Engineer: The target is a Rieske domain-containing protein: MEIKKKKDMLEKGKLVVISEKPKVIVYFDGEKYFAFNGICSHAKWPLELGTVDDCTLTCVGHGWGYNITNGECKTNPGRGLKSYMVSDDGENIIIREKDV

The starting antibody Fv, with heavy (HC) and light (LC) chains each numbered sequentially, is: VH: DVQLQESGPSLVKPSQTLSLTCSVTGDPVDSQAWSWIRKFPGNRLEYMGYVDFFGDTSYNPSLKSRISITRDTSKNQYYLDLNSVTTEDTATYYCANDQDDYWGQGTLVTVSA VL: DIVLTQSPATLSVTPGNSVSLSCRASQSVKRNFHWYQQKSHESPRLLIKAASYSVSGIPSRFSGSGSGTDFTLSINSVETEDFGMYFCQQALPEHLTFGGGTKLEIK

Predicted complex (target, then binder):
């Protein structure tokens, strides 16, 4: 699976849905792009509705927190988000499955 | 579509255990998080707890010593056990998926001697 | 515990008029906040999630606003089917709590 999106759609500090099937969200911190499964691993809430503070994405369902840089669940270690490879070709980001 | 149906006794004596079943159709019980919520006389709602996607539970602290929520994937059901009930546990009990898109119809449980 | 205070407890309105229901949290819940409706003889249903996002199938006359501690549910041009109870809920990790409810009734 490969998803290609123009960088001008990706504002610093915003959670942006870039695909619905599979659901993938992107966060741009001003320097790097991070891509994750857009569904909370705990209770399937849409993660784009959450808040990001101090590198923590807080899900609106039950307040589970995820490290935005690597997808690891801070509130329940081992229950993190599926993350994706992100590459930058200058105009677009390209999102792919991580190598196993 | 997901459908939920509560079942269990309508009358429980004080000090006994209230046991309710939620039957789930349209989705596997291990595919979501599922909740128990109750409404007291006087229209006050109380979130009792949930069993999550992983089978782990989270309980309202005021109930933590008395509550147990479990699930059975072979029957596609999840359960509420509330120990040592008093008349203050008289309420309508609802099962719901955790996003609260789907609710059961509710079952009134009266705790009376 | 996070206490949610809903006001008013009862709101009488003539159909066609608009209303606002208030919910105030004792500490910030950010946007971990939801609104529910319960009509007579029905189960509760979710109206607004994450403070301001409408659930699919909810009439557009319902809207939510606020963040942190102060939240509002607005109903533009109330219809007769809207009468019933309205509850706010906070959804932080320690445990989820509901407000005491606002009864919306015909004037």
């Amino acid at each position: 699976m490969e998803i290609k999106k123009k960088k001008d759609m990706l504002e610093k500090g915003k959670l942006v849905v870039i695909s619905e099937k599979p659901k993938v969200i992107v966060y741009f911190d001003g320097e790097k792009y991070f891509a994750f499964n857009g569904i909370c691993s705990h209770a399937k809430w849409p993660l784009e509705l959450g808040t990001v503070d101090d590198c923590t994405l807080t899900c609106v369902g039950h307040g589970w927190g995820y490290n935005i840089t690597n997808g690891e669940c801070k509130t329940n270690p081992g229950r993190g988000l599926k993350s994706y490879m992100v590459s930058d070709d200058g105009e677009n980001i390209i999102i792919r499955e991580k190598d196993v | 579509d997901v459908q939920l149906q509560e079942s269990g006794p309508s009358l429980v004596k004080p000090s006994q255990t209230l046991s309710l079943t939620c039957s789930v159709t349209g989705d596997p019980v291990d595919s979501q998080a599922w909740s128990w919520i109750r409404k007291f006389p006087g229209n006050r709602l109380e979130y009792m707890g949930y069993v999550d996607f992983f089978g782990d539970t989270s309980y309202n602290p005021s109930l933590k010593s008395r509550i147990s929520i479990t699930r059975d994937t072979s029957k596609n059901q999840y359960y509420l056990d509330l120990n040592s009930v008093t008349t203050e546990d008289t309420a309508t009990y609802y099962c719901a998926n955790d996003q609260d898109d789907y609710w059961g119809q509710g079952t009134l449980v009266t705790v009376s001697a | 515990d996070i206490v949610l205070t809903q006001s008013p407890a009862t709101l009488s309105v003539t159909p066609g008029n608009s209303v606002s229901l208030s919910c105030r949290a004792s500490q910030s819940v950010k946007r971990n906040f939801h609104w529910y409706q319960q009509k007579s003889h029905e189960s509760p249903r979710l109206l607004i999630k994450a403070a301001s996002y409408s659930v699919s199938g909810i009439p557009s006359r319902f809207s939510g606003s606020g963040s942190g501690t102060d939240f509002t549910l607005s109903i533009n041009s109330v219809e007769t089917e809207d009468f019933g109870m309205y509850f706010c809920q906070q959804a932080l990790p320690e445990h989820l709590t509901f407000g005491g409810g606002t009864k919306l009734e015909i004037k």

Analyst: All structures and binding outcomes here are model predictions, not measurements.

Engineer: HC Phe53 contacts target His42 and Lys44; HC Phe54 contacts target Trp64 and Arg79. Would HC Phe53Ile with Phe54Glu beat the starting template?

Analyst: Probably not; they're predicted to be even. HC Ile53 adds target Ala43, while HC Glu54 loses target Trp64 but salt-bridges Arg79. Charge pairing may offset lost aromatic packing.

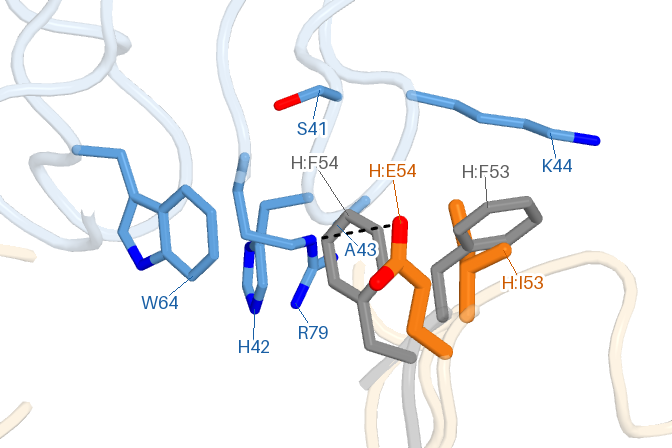
HC Phe53Ile and Phe54Glu near target His42, Lys44, Trp64 and Arg79, with old side chains gray, new ones orange and target residues blue. Only one of the repeated predictions is pictured each time, with dashes for its possible hydrogen bonds; the description keeps to bonds found in a majority of the models.

Engineer: HC Tyr50 hydrogen-bonds target His42, and HC Asp98 hydrogen-bonds target Trp45 and His62. True or false: HC Tyr50Leu with Asp98Trp strengthens binding.

Analyst: False; predicted binding is far weaker, and the model cannot place the antibody reliably. Lost hydrogen bonds or tryptophan's bulk could be responsible.

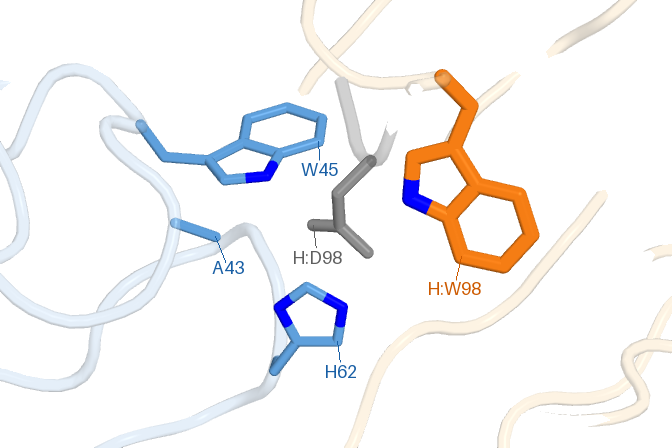
HC Asp98Trp, laid onto the template's pose, near target Ala43, Trp45 and His62.

Engineer: LC Pro93 rests against target Gly63. After LC Pro93Asp, does the binder attach better?

Analyst: Yes, it's predicted to, and becomes the template. LC Asp93 only grazes target His62, but HC Asp52 gains a salt bridge to target Arg79, so the benefit may be indirect.

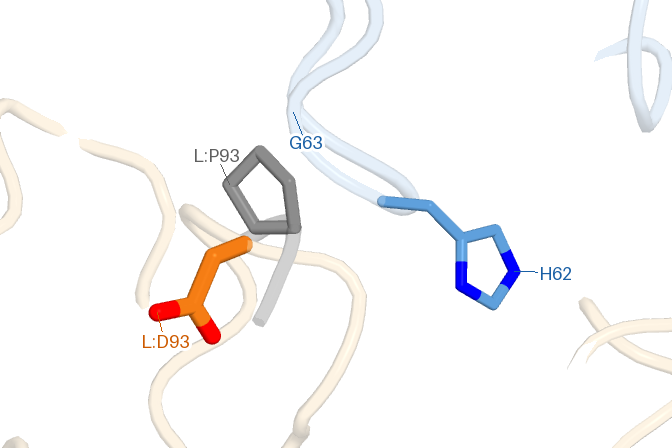
LC Pro93Asp near target His62 and Gly63.

Engineer: HC Ser31 hydrogen-bonds target Lys44 through backbone. Would HC Ser31Arg beat the template?

Analyst: Probably not; they're modelled as even. The bond persists, presumably because it doesn't depend on this side chain.

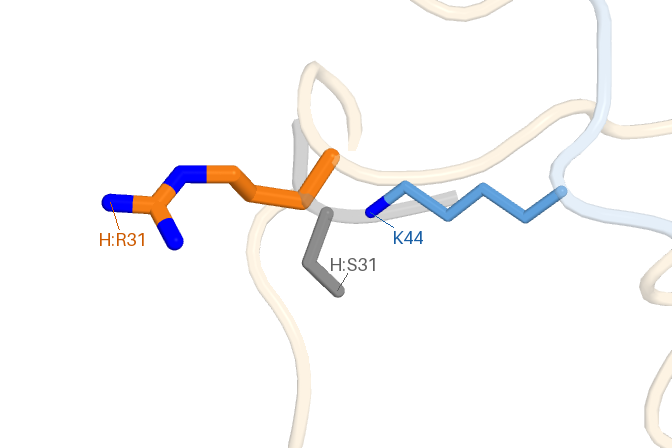
HC Ser31Arg near target Lys44.

Engineer: HC Asp52 pairs with target Arg79; HC Gln99 touches target Trp45 and hydrogen-bonds Lys44's backbone. True or false: HC Asp52Tyr with Gln99Pro strengthens binding.

Analyst: True, predicted binding improves, and both mutations join the template. HC Tyr52 packs against target His42 and Trp64, and HC Pro99 against target Lys44 and Trp45. Ring packing seemingly outweighs the lost polar bonds, though neither mutation earns separate credit.

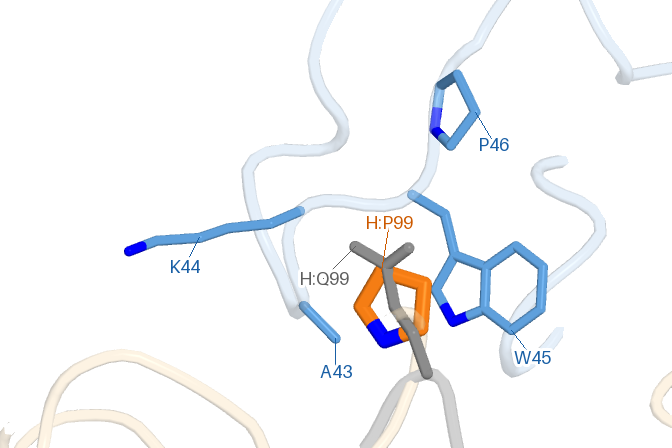
HC Gln99Pro near target Lys44 and Trp45.

Engineer: Starting from those ring contacts, does the binder attach better after HC Tyr52Ser with Pro99Tyr?

Analyst: No, it's predicted to attach far less well. HC Ser52 keeps target His42 but loses Trp64, while HC Tyr99 trades target Lys44 for Pro46. Serine may be too small and tyrosine too large.

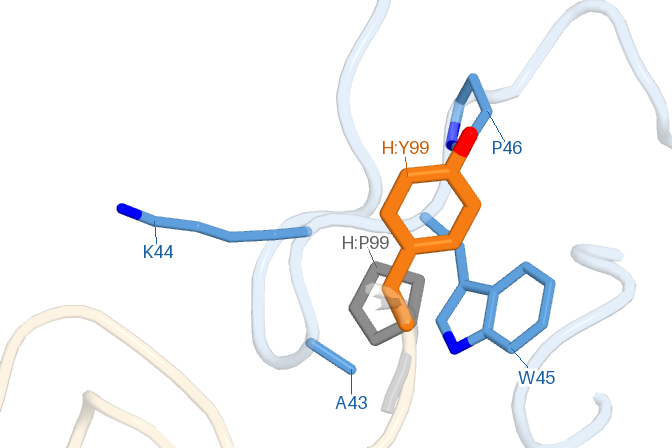
HC Pro99Tyr near target Lys44, Trp45 and Pro46.

Engineer: LC Leu92 brushes target His62 and Gly63. Would LC Leu92Tyr beat the template?

Analyst: Probably not; it's expected to fall short. Tyrosine grazes only target Gly63, and LC Arg31 replaces LC Lys30 against target Thr51. Such small shifts don't clearly explain the drop.

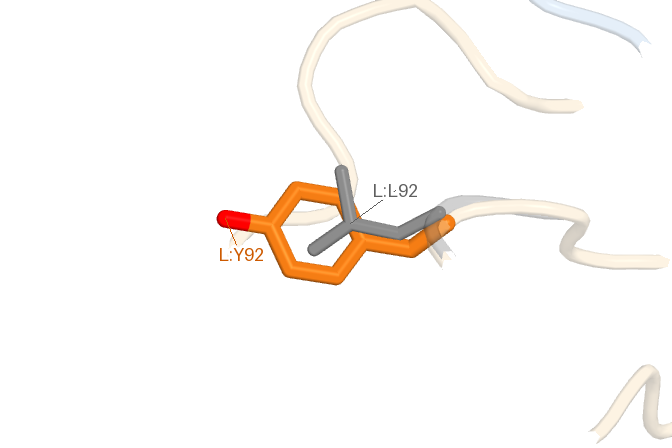
LC Leu92Tyr, with no target residue close enough to draw.

Engineer: HC Pro99 contacts target Lys44 and Trp45; LC Ala91 shares a backbone hydrogen bond with target Gly63. True or false: HC Pro99Val with LC Ala91Val strengthens binding.

Analyst: False; computed binding is much weaker. HC Val99 loses target Lys44. LC Val91 keeps its bond and meets target Gly61, while LC His34 stops packing against target Val60. Branching may crowd this target loop, though either mutation could contribute.

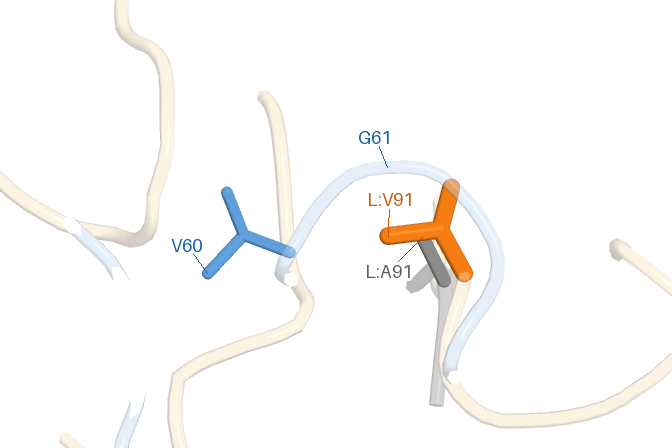
LC Ala91Val near target Val60 and Gly61.

Engineer: HC Phe53 now contacts target Ser41, His42, Trp64 and Arg79, while LC Leu92 skims target His62 and Gly63. Does HC Phe53Leu with LC Leu92Tyr improve attachment?

Analyst: No, predicted attachment weakens. HC Leu53 contacts only target His42 and Ala43, and LC Tyr92 again grazes target Gly63. The tyrosine is unfavorable alone, so leucine's share is unclear.

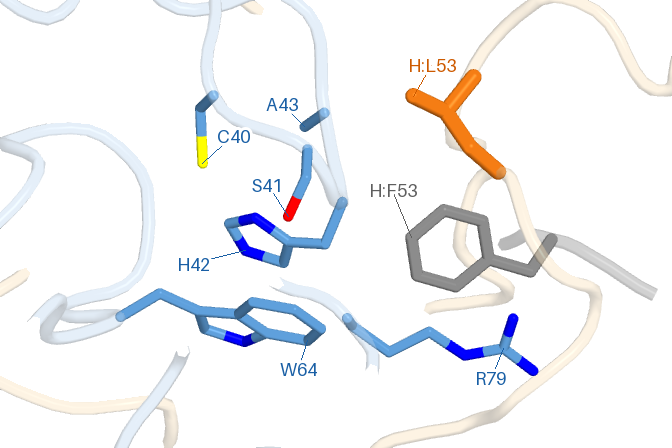
HC Phe53Leu near target Ser41, His42, Ala43, Trp64 and Arg79.

Engineer: Would HC Pro99Arg, replacing the ring against target Lys44 and Trp45, beat the template?

Analyst: Probably not; it's predicted to fall short. Arginine keeps both contacts, but HC Asp98 loses packing with target Trp45, and HC Phe53 with target Arg79. Proline's rigidity may help position the loop, and a positive charge beside lysine may be unwelcome.

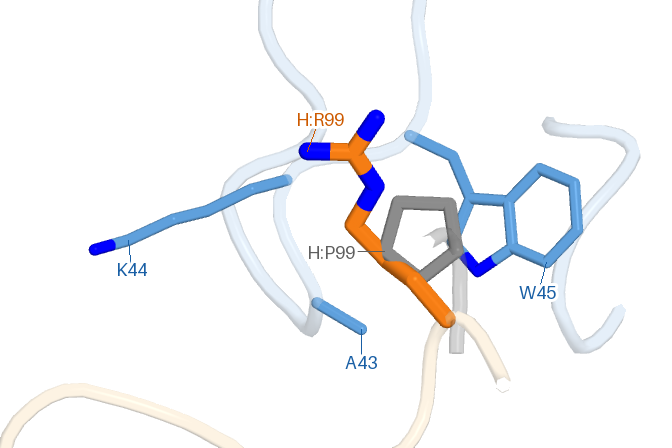
HC Pro99Arg near target Lys44 and Trp45.

Engineer: HC Phe53 and Pro99 retain those template contacts. True or false: HC Phe53Glu with Pro99Val strengthens binding.

Analyst: False; modelled binding weakens. HC Glu53 exchanges its packing for a salt bridge to target Lys44, HC Val99 touches only target Trp45, and HC Tyr52 loses target Trp64. The bridge apparently cannot repay those losses.

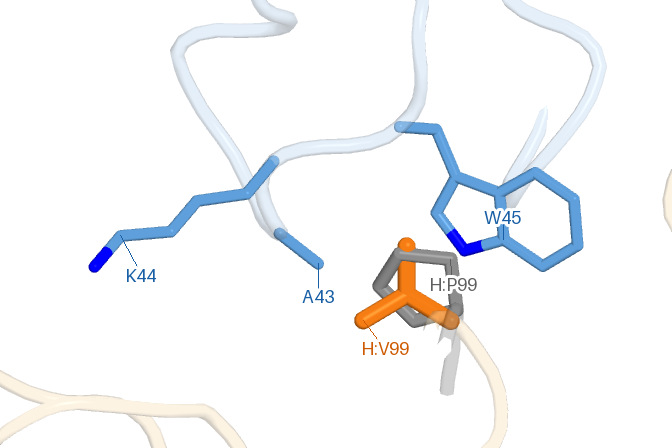
HC Pro99Val near target Lys44 and Trp45.

Engineer: HC Phe54 now just grazes target Arg79, and LC Tyr53 lies against target Leu49. After HC Phe54Glu with LC Tyr53Thr, does the binder attach better?

Analyst: Yes, it's predicted to, and this candidate becomes the template. LC Thr53 still meets target Leu49, so a small side chain seems sufficient. HC Glu54 has no lasting contact, and the contacts leave the gain unexplained.

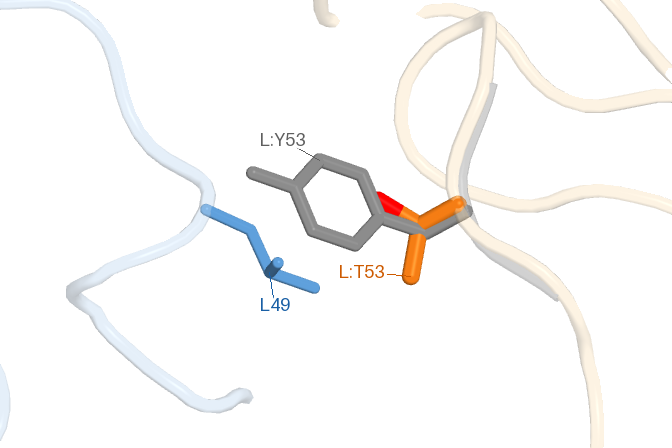
LC Tyr53Thr near target Leu49.

Engineer: HC Ser31 lightly touches target Lys44, and LC Asp93 brushes target His62 and Gly63. Would HC Ser31Gly with LC Asp93Pro beat the template?

Analyst: Probably not; they're computed to be even. HC Gly31 skims target His42 through Lys44, and LC Pro93 regains its packing on target Gly63, while HC Asp56 loses its bridge to target Arg79. Aspartate's earlier advantage may depend on context, or glycine may compensate.

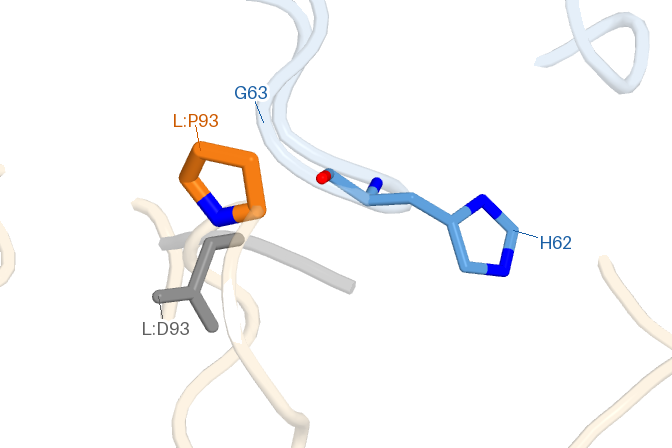
LC Asp93Pro near target His62 and Gly63.

Engineer: LC Leu92 grazes target His62 and Gly63; LC Glu94 hydrogen-bonds target Trp64 and, backbone to backbone, His62. True or false: LC Leu92Val with Glu94Leu strengthens binding.

Analyst: False; predicted binding weakens. LC Val92 brushes only target Gly63, and LC Leu94 forms neither hydrogen bond. Losing those bonds is a plausible cause, though the mutations aren't separated.

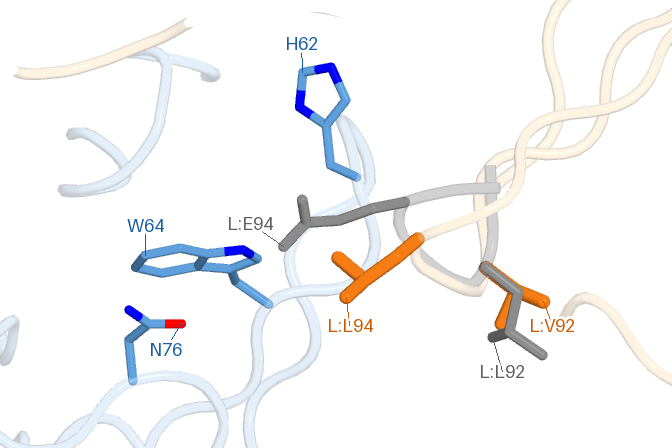
LC Glu94Leu and Leu92Val near target His62, Trp64 and Asn76.

Engineer: HC Ala33 skims target Ala43 and His62, while HC Tyr52 contacts target His42 and Trp64. Does HC Ala33Pro with Tyr52Trp improve attachment?

Analyst: No, it's modelled about as before. HC Pro33 packs against target His42 and Ala43, HC Trp52 adds target Arg79, and HC Asp100 pairs with target Lys44. HC Tyr50 loses target His62, perhaps offsetting those gains.

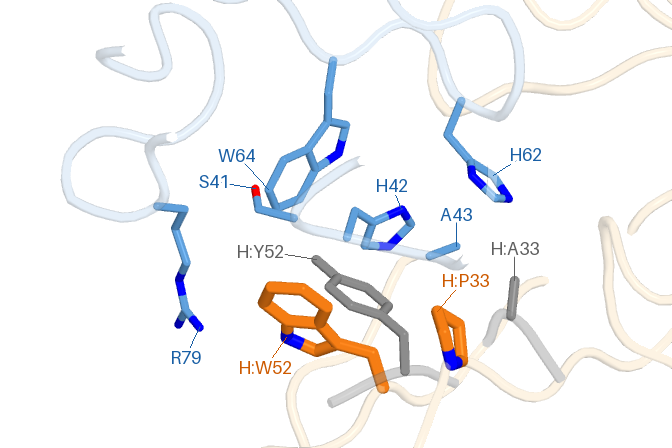
HC Tyr52Trp and Ala33Pro near target His42, Ala43, Trp64 and Arg79.

Engineer: HC Ser31 brushes target Lys44, and LC Leu96 sits against target His62. Would HC Ser31Ile with LC Leu96Asp beat the template?

Analyst: Probably not; it's predicted to fall far short, with no dependable binding position. Since HC position 31 tolerates other changes, I suspect the charge replacing leucine's hydrophobic contact, but that remains unproven.

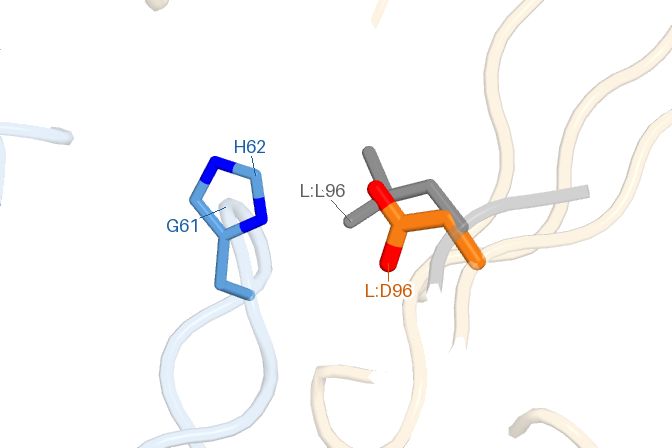
LC Leu96Asp near target Gly61 and His62.

Engineer: True or false: HC Ser31Ala, at that same light contact with target Lys44, strengthens binding.

Analyst: False; predicted binding is essentially unchanged. Alanine grazes target Lys44 too, suggesting the hydroxyl contributes little.

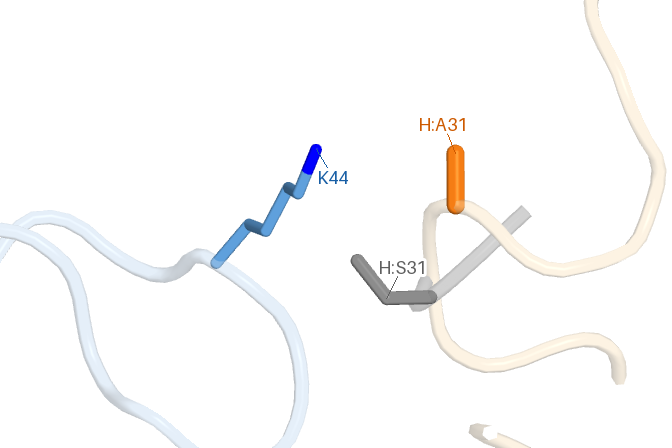
HC Ser31Ala near target Lys44.

Engineer: Which design comes out best?

Analyst: The template carrying HC Asp52Tyr, Phe54Glu and Gln99Pro with LC Tyr53Thr and Pro93Asp. It's predicted to bind far better than the start, with a confidently modelled interface: VH: DVQLQESGPSLVKPSQTLSLTCSVTGDPVDSQAWSWIRKFPGNRLEYMGYVYFEGDTSYNPSLKSRISITRDTSKNQYYLDLNSVTTEDTATYYCANDPDDYWGQGTLVTVSA VL: DIVLTQSPATLSVTPGNSVSLSCRASQSVKRNFHWYQQKSHESPRLLIKAASTSVSGIPSRFSGSGSGTDFTLSINSVETEDFGMYFCQQALDEHLTFGGGTKLEIK

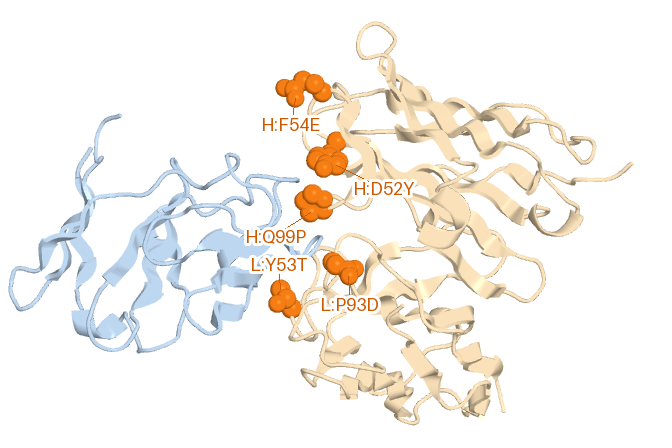
The final complex, with the target pale blue, the binder pale orange and side chains differing from the start as orange spheres.

Engineer: What does this target want from a binder?

Analyst: The predictions favor packing and hydrogen bonds around its histidines and tryptophans. That means aromatics at HC 50, 52 and 53 around target His42, compact HC Pro99 against target Lys44 and Trp45, and hydrophobic LC Leu96 against target His62. HC Asp98 hydrogen-bonds target Trp45 and His62, and LC Glu94 bonds target Trp64.

The favored design also keeps LC Asn32 and His34 bonded to the backbone of target Cys59 and Val60, and LC Lys49, Ala50 and Thr53 against target Leu49. Salt bridges join HC Asp56 to target Arg79 and LC Lys30 to target Asp53. HC 31 offers little to gain.

The predictions disfavor replacing HC Pro99 or putting tyrosine at LC 92. On evidence from paired mutations only, they also discourage shrinking HC Tyr52, enlarging LC Ala91, charging LC 96, and stripping the hydrogen-bonding groups from HC 50, HC 98 or LC 94.